# Reworking a Minibinder Against a Cyanobacterial HTH Protein

The target is a transcription regulator with an HTH domain, from Cyanobacteriota; the sequence shown may be one domain of it.

Target sequence: MTLTFNPDKYKELLSLYQPKIIRNEADNEKALAMVEELMHRGDRTPEEDELYELLIALIEKFEQEYYAPGATATPNSILLFLMEQRELKAADLVGVMGSETRVYEVVNGDRDIGKELALILGSFFHVEPSLFSN

Starting design of the binder: RKRYFAMFFKFLEAIRDRLSEYMSEDNLKEFIDHIIEEYRENPDDYNKFLEKVKEYIEENAEKFIDVEKLEEFVESKLEGLYIKLFLFYNR

Here is the predicted structure of the unmutated complex.
């Protein structure tokens, strides 16, 4: 079997799925259902992969336009976010950061997260250390 | 609302091959379907989502190779996803 892109097969997929610009939540629900169907296939053809990527791009555009992001996250605000998600207080981080004062300094942006602290926090929270790096 | 699905689906596609190390292809399809459903129900609550995924793994342990490593892998990757969602959508 050849794995080269077949324009005629892609035309058939476009006719079947009729992907379009997503203008509302009903359009988005249909696009999500199409992506879910394509994800179930472990052996997608090049044409199905192209359709999958197109649908993802259309959904992403809708989500960015209709669920606009807020303020820009920073390494320091990410620490605060993780503490809030886990219901942790500064006291709970004394063992890894040394003191409550140090925790507050980092969370407030008054002290940077260095490479060693990023590794320690990555291990503590089970996340990639690069999340705490610029 | 379905604010986070593009990134969530990209995430699932990226880890699919690694998940296949822990289960058969048929069980992988069922696992992915379950993860999608749990995300739809708990898109904003990482702890509840993770708890439900771990519960599924434990209730279906006979379908998986090395349940402890699978849970560790899933926990690590889902935390990364939720941090990325925070960066883009939960600001």
């Amino acid at each position: 079997m050849t794995l080269t892109f077949n324009p005629d097969k892609y035309k058939e997929l476009l006719s079947l799925y009729q992907p379009k610009i997503i203008r509302n939540e009903a359009d988005n629900e249909k696009a999500l259902a199409m992506v879910e169907e394509l994800m179930h296939r472990g052996d997608r053809t090049p044409e199905e992969d192209e359709l999958y990527e197109l649908l993802i791009a259309l959904i992403e555009k809708f989500e960015q336009e209709y669920y606009a992001p807020g303020a820009t996250a920073t390494p320091n605000s990410i620490l605060l976010f993780l503490m809030e998600q886990r219901e942790l207080k500064a006291a709970d981080l004394v063992g890894v950061m040394g003191s409550e004062t140090r925790v507050y300094e980092v969370v407030n942006g008054d002290r940077d997260i260095g490479k060693e602290l990023a590794l320690i926090l990555g291990s503590f929270f089970h996340v990639e250390p690069s999340l705490f790096s610029n | 609302r379905k604010r986070y699905f593009a990134m969530f689906f990209k995430f699932l596609e990226a880890i699919r091959d690694r998940l296949s190390e822990y289960m058969s292809e048929d069980n992988l399809k069922e696992f992915i379907d379950h993860i999608i459903e749990e995300y739809r129900e708990n898109p904003d609550d990482y702890n509840k989502f993770l708890e439900k995924v771990k519960e599924y793994i434990e209730e279906n342990a006979e379908k998986f190779i090395d349940v402890e490593k699978l849970e560790e892998f899933v926990e690590s990757k889902l935390e990364g996803l939720y941090i990325k969602l925070f960066l883009f959508y939960n600001r």

Every structure here is modelled, and every verdict on binding comes from a predicted interface score, not an experiment.

## Helix 1: A6 and F9

The first change was A6L, on the binder's helix 1. A6 sat against the target's E60, and its backbone hydrogen-bonded to the target's E63. The leucine design is less likely to bind, by the model, so A6 stayed. No reliable placement came out for L6, so its contacts can't be read. A likely reason is size: leucine needs more room than alanine, where the helix runs close to the target.

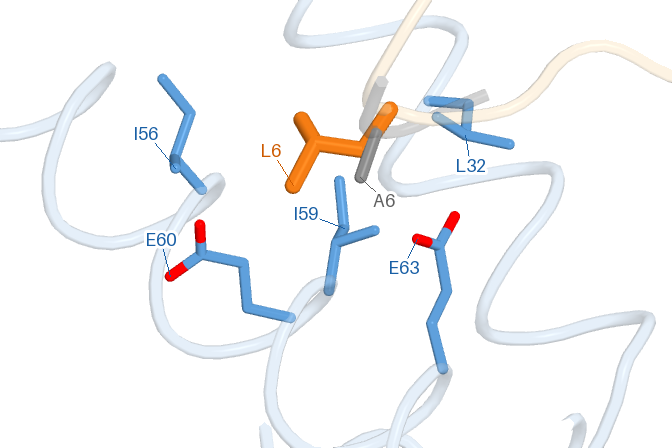
Close-up of A6L, with the old side chain in gray, the new one in orange and the target's L32, I56, I59, E60 and E63 in blue. Each close-up shows one of several predicted models, with close polar atoms joined by dashes; only those that persist from model to model count as bonds in the text.

Next came F9I, one turn further along helix 1. F9 lay among the target's L32, V35, E36, M39 and I56, while its backbone hydrogen-bonded to Y52. This change is predicted to impair binding, and F9 was kept. I9 could not be placed with confidence either. Isoleucine is greasy too, but it lacks the flat aromatic ring, and probably fills this largely hydrophobic site less well.

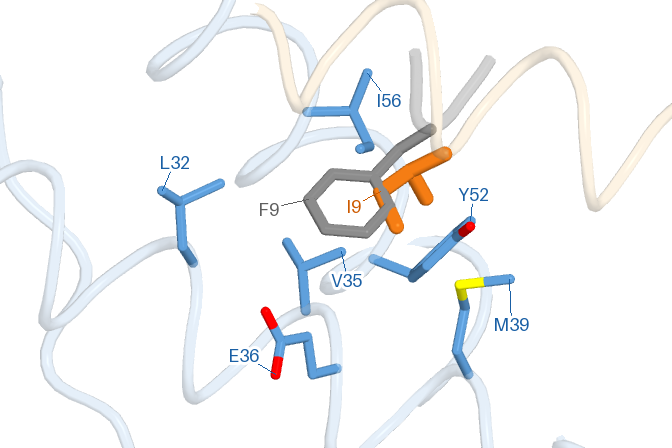
Close-up of F9I, with the target's L32, V35, E36, M39, Y52 and I56.

## Helices 4 and 3: I83, Y46 and N47

I83V trimmed one carbon from a helix 4 side chain that rested on the target's L82 and L131. Predicted binding is unchanged, and the best design so far stayed as it was. V83 still met L82 and L131, and touched F81 as well. Valine is only slightly smaller and just as hydrophobic, which probably explains the tie.

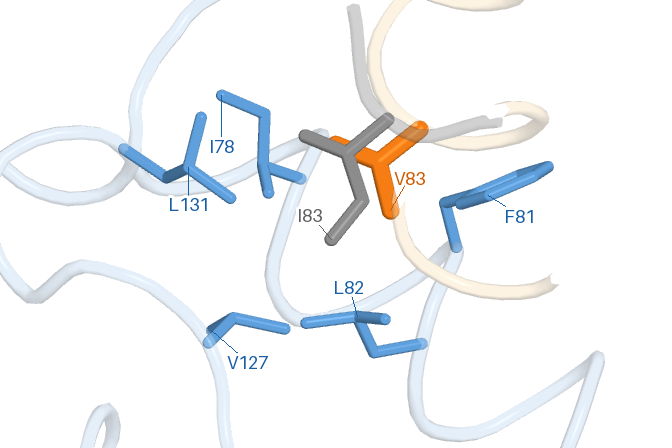
Close-up of I83V, with the target's I78, F81, L82, V127 and L131.

Two changes were then made together: K2R in the loop before helix 1, and Y46F on helix 3. K2 made only slight contact with the target's Y67, and Y46 only slight contact with Q85. By the score, the pair is level with the best design so far, and neither change was carried forward. R2 found no lasting partner, while F46 settled against Q85. Phenylalanine keeps the aromatic ring of tyrosine, so a small effect there is plausible.

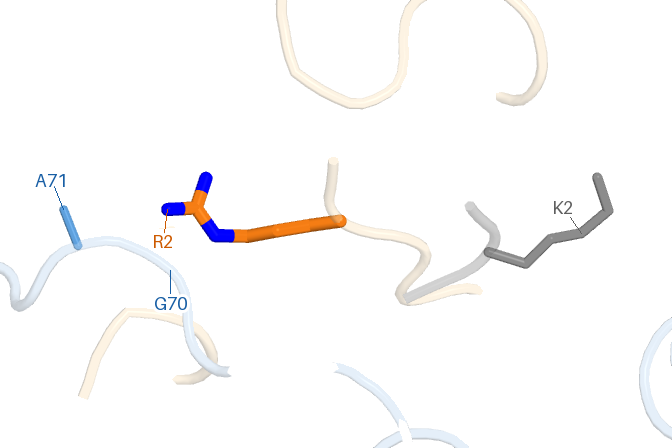
Close-up of K2R, with the old binder laid onto the new pose and the target's G70 and A71.

N47M replaced a polar helix 3 residue whose side chain hydrogen-bonded to the backbone of the target's Q85. Predicted affinity is about the same, and N47 remained. M47 gave up that hydrogen bond but lay against Q85 and E87. The likely reading is that greasy contact made up for the lost polar one.

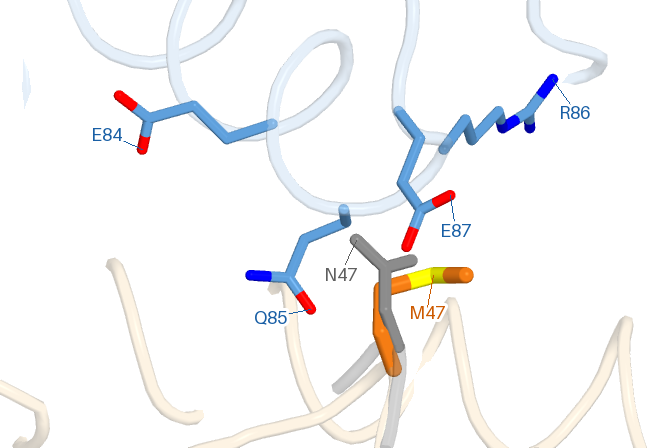
Close-up of N47M, with the target's E84, Q85, R86 and E87.

## The chain ends, F9 again and Y46

K2R returned, this time with N90G near the end of the chain. K2 again offered only its slight contact with Y67, and N90 had no lasting contact with the target. This design is more likely to bind, by the model, and both changes were carried forward. R2 now lay against Y67, and G90 came lightly near the target's G70 and A71, although F9 lost its contact with L32. Arginine's broad, flat charged group may suit an aromatic neighbor such as Y67. Still, K2R brought no gain alongside Y46F, and N90G was never tried alone, so the credit can't be divided.

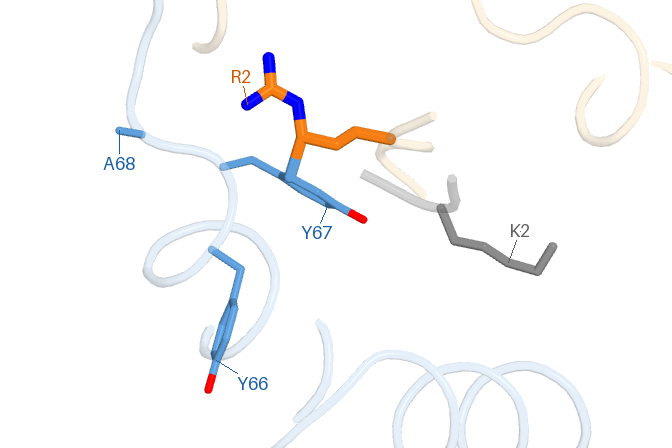
Close-up of K2R, with the old binder laid onto the new pose and the target's Y66, Y67 and A68.

On this new background, F9I was combined with Y46F. F9 now touched V35, E36, M39 and I56 and kept its backbone hydrogen bond to Y52; Y46 lay against Q85. The double change is far inferior by the score, and was dropped. Neither new side chain could be placed reliably. F9I had already looked harmful alone, and Y46F had been harmless beside K2R, so the isoleucine is the likelier culprit, though this design alone doesn't prove it.

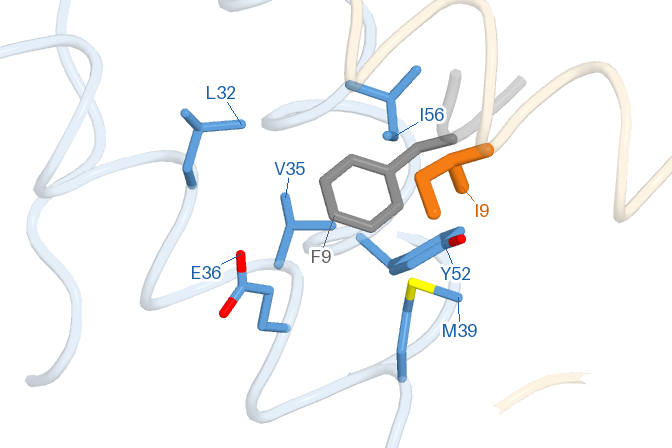
Close-up of F9I, from the design that also carried Y46F, with the target's L32, V35, E36, M39, Y52 and I56.

Y46A then removed the ring at position 46 altogether, where tyrosine lay against the target's Q85. Predicted binding is reduced, and Y46 stayed. A46 only grazed Q85, and the neighboring N47 lost its contact with E87, while F9 regained L32. Alanine is probably too small to cover this patch.

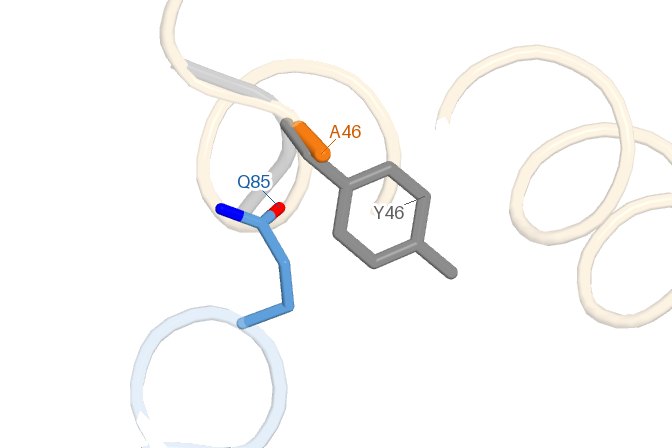
Close-up of Y46A, with the target's Q85.

## Charged residues on helices 1 and 2

R16Q swapped a charged helix 1 residue for a neutral polar one. In the best design so far, R16 made just light contact with the target's M39 and G42. The change leaves predicted binding where it was, and R16 was retained. Q16 still brushed M39, while F9 picked up L32 and E13 picked up Y52. With no salt bridge at R16 to lose, the positive charge probably mattered little here.

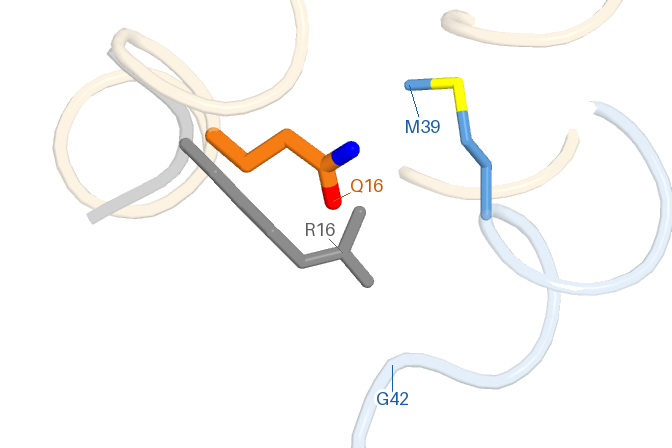
Close-up of R16Q, with the target's M39 and G42.

R3W and R40Y came as a pair, one in the leading loop and one on helix 2. R3 formed a salt bridge with the target's E29, and R40 formed salt bridges with E29 and E36. Together these changes are predicted to impair binding, and neither was kept. W3 just reached E63 and Y40 just reached L32; a new contact between E13 and Y52 did not make up the difference. The probable cause is the loss of two positive charges facing acidic residues, though the pair can't say which arginine matters more.

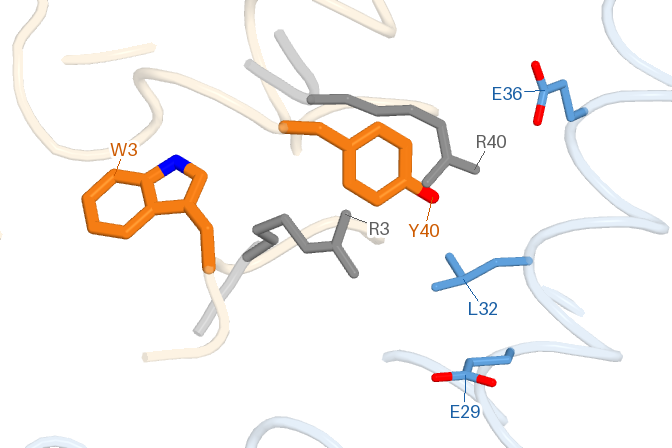
Close-up of R3W and R40Y, with the target's E29, L32 and E36.

## Helix 1 and helix 4: F5, E79, F9 and F86

F5T and E79Y were made together. F5, on helix 1, lay against the target's L32, and its backbone hydrogen-bonded to E63; E79, on helix 4, formed a salt bridge with R86. Predicted affinity is much lower, so both original residues stayed. Neither replacement had a dependable position. Threonine is smaller and more polar than phenylalanine, and tyrosine can't replace glutamate's charge, so either change could be to blame.

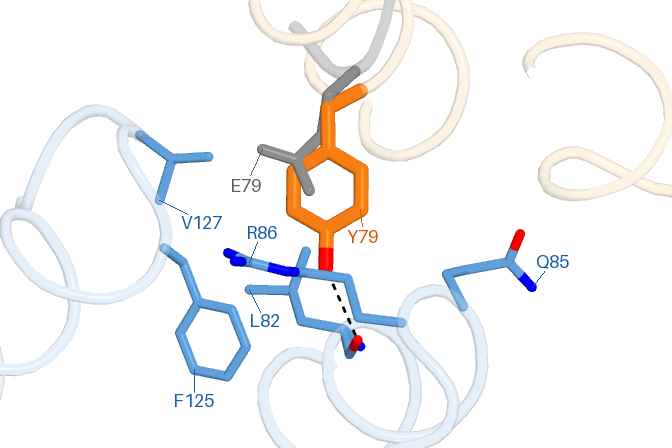
Close-up of E79Y, with the target's L82, Q85, R86, F125 and V127.

F9W tested a larger aromatic at position 9, where phenylalanine touched V35, E36, M39 and I56 and its backbone hydrogen-bonded to Y52. By the model, the tryptophan design is far less likely to bind, and F9 was kept. W9 held all four side-chain contacts but lost the backbone hydrogen bond. Farther off, L87 lost L131, and Y89 lost its backbone hydrogen bond with G70. Tryptophan's extra bulk may be more than this site can take without disturbing the rest.

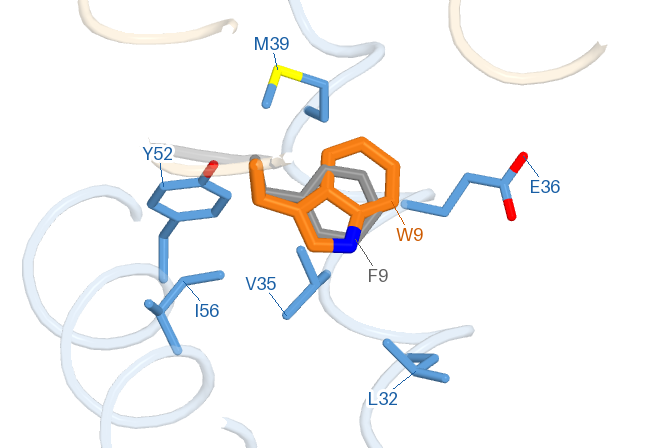
Close-up of F9W, with the target's L32, V35, E36, M39, Y52 and I56.

F86Y added one hydroxyl to a helix 4 ring that rested on the target's A73, S77, I78 and F81. This design is far superior by the score, and Y86 was carried forward. Y86 kept all four contacts and gained a hydrogen bond to S77. F9 regained L32, E13 met Y52, and R91 formed a backbone hydrogen bond with A71. The simplest reading is that the hydroxyl gives polar S77 a partner while the ring keeps its greasy contacts.

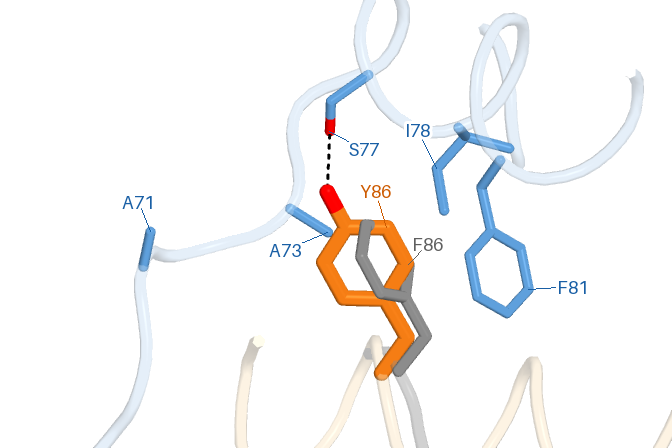
Close-up of F86Y, with the target's A71, A73, S77, I78 and F81.

## Helix 4 and helix 1 around Y86 and F9

Y82F made the reverse change, removing a hydroxyl from helix 4. Y82 made slight contact with the target's F81 and Q85. The change is predicted to impair binding, and Y82 stayed. F82 kept only the touch on F81, and E13 lost Y52. Losing a polar group near Q85 may contribute, but contacts this slight don't really explain the drop.

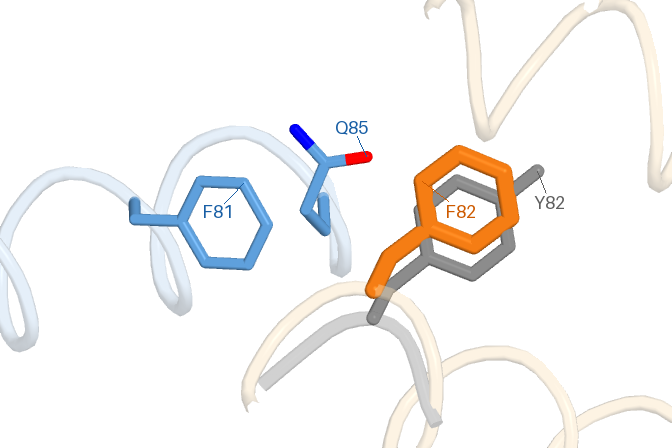
Close-up of Y82F, with the target's F81 and Q85.

F9I was next paired with D33T on helix 2. F9 touched L32, V35, E36, M39 and I56, with its backbone hydrogen bond to Y52, while D33 hydrogen-bonded to H40 and lay against it. Predicted binding is greatly reduced, and neither change was kept. I9 retained only V35 and M39, without the backbone bond. T33 hydrogen-bonded to E36 and H40, and K29 and I32 moved onto H40. Helix 2 thus kept its polar contacts, which points to the poorer fit at position 9 as the likelier problem.

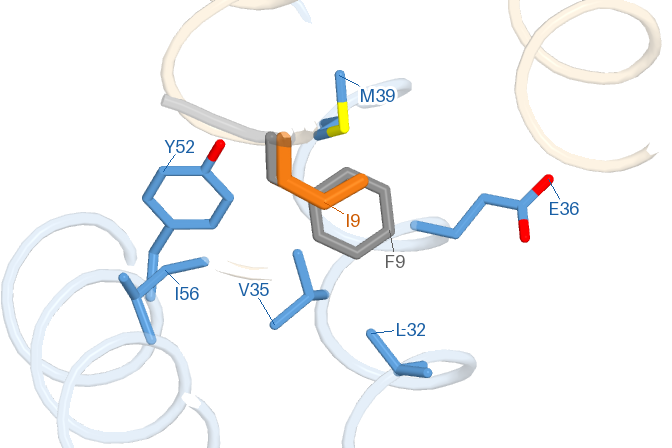
Close-up of F9I, from the design that also carried D33T, with the target's L32, V35, E36, M39, Y52 and I56.

F9I was also tried with E79F. F9 had the same contacts as before, and E79 lay against L82 and formed a salt bridge with R86. The pair is far inferior by the score, leaving the best design so far in place. Neither new residue had a trustworthy position. Phenylalanine can't keep the salt bridge, but with F9I present its share of the loss is unclear.

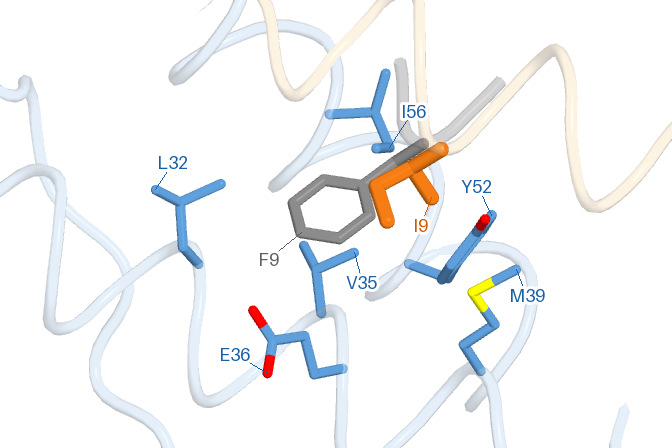
Close-up of F9I, from the design that also carried E79F, with the target's L32, V35, E36, M39, Y52 and I56.

F9I with E13D followed. F9 was again in its full set of contacts, and E13 formed a salt bridge with the target's R44 while touching Y52. Predicted affinity is much lower, and both changes were discarded. D13 kept the salt bridge and Y52 and added M39, as expected of a residue with the same charge. I9 touched V35, M39, Y52 and I56 but lost L32, E36 and the backbone bond. Around them, R2 and Y4 left Y67 and L12 left M39, though R3 reached Y67, and R16 and K29 reached H40.

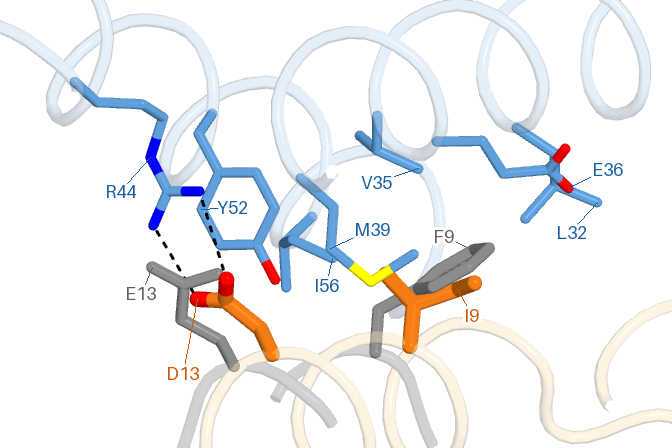
Close-up of F9I and E13D, with the target's L32, V35, E36, M39, R44, Y52 and I56.

F9I was then made alone on the same best design so far, where F9 still held all its contacts. By itself it makes binding far less likely, by the model, and F9 stayed. I9 met M39, Y52 and I56 but lost L32, V35, E36 and the backbone bond. R16 lost its hydrogen bond to the backbone of M39, R40 lost E29, and I36 moved from E36 to M39, while Y89 gained Q64. Isoleucine probably covers too little of the site. Since this one change is enough for a large predicted loss, the pairs containing it say little about D33T, E79F or E13D.

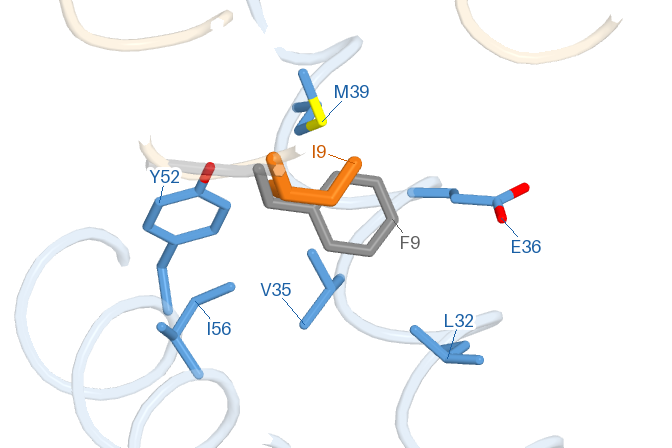
Close-up of F9I, made alone, with the target's L32, V35, E36, M39, Y52 and I56.

## The overall best design

The overall best design carries K2R, N90G and F86Y, and is predicted to bind far better than the starting design.

Best design: RRRYFAMFFKFLEAIRDRLSEYMSEDNLKEFIDHIIEEYRENPDDYNKFLEKVKEYIEENAEKFIDVEKLEEFVESKLEGLYIKLYLFYGR

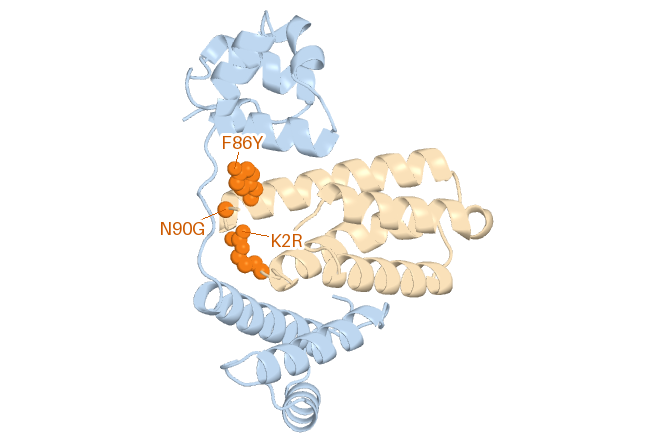
The whole complex, with the target in pale blue, the binder in pale orange and the side chains that differ from the start as orange spheres.

## What this target wants from a binder

The predictions favor phenylalanine at position 9 above all. It sits among the target's L32, V35, E36, M39 and I56, and both isoleucine and tryptophan scored worse. Avoid losing the aromatic ring there or enlarging it. Nearby, position 6 favors a small residue over leucine.

On helix 4, position 86 favors tyrosine: a ring for A73, I78 and F81, and a hydroxyl for S77. Position 82 also favors tyrosine over phenylalanine, for reasons the contacts leave open. Position 83 accepts isoleucine or valine. On helix 3, position 46 favors a ring over alanine, and position 47 tolerates either asparagine or methionine.

The target's acidic E29 and E36 seem to favor arginines at positions 3 and 40, though these were only changed together. Position 16 is more forgiving, with glutamine doing as well as arginine. F5 and E79 are best left alone, but their separate worth is unsettled. R2 and G90 are worth keeping as a pair, since the predictions don't show which one helps.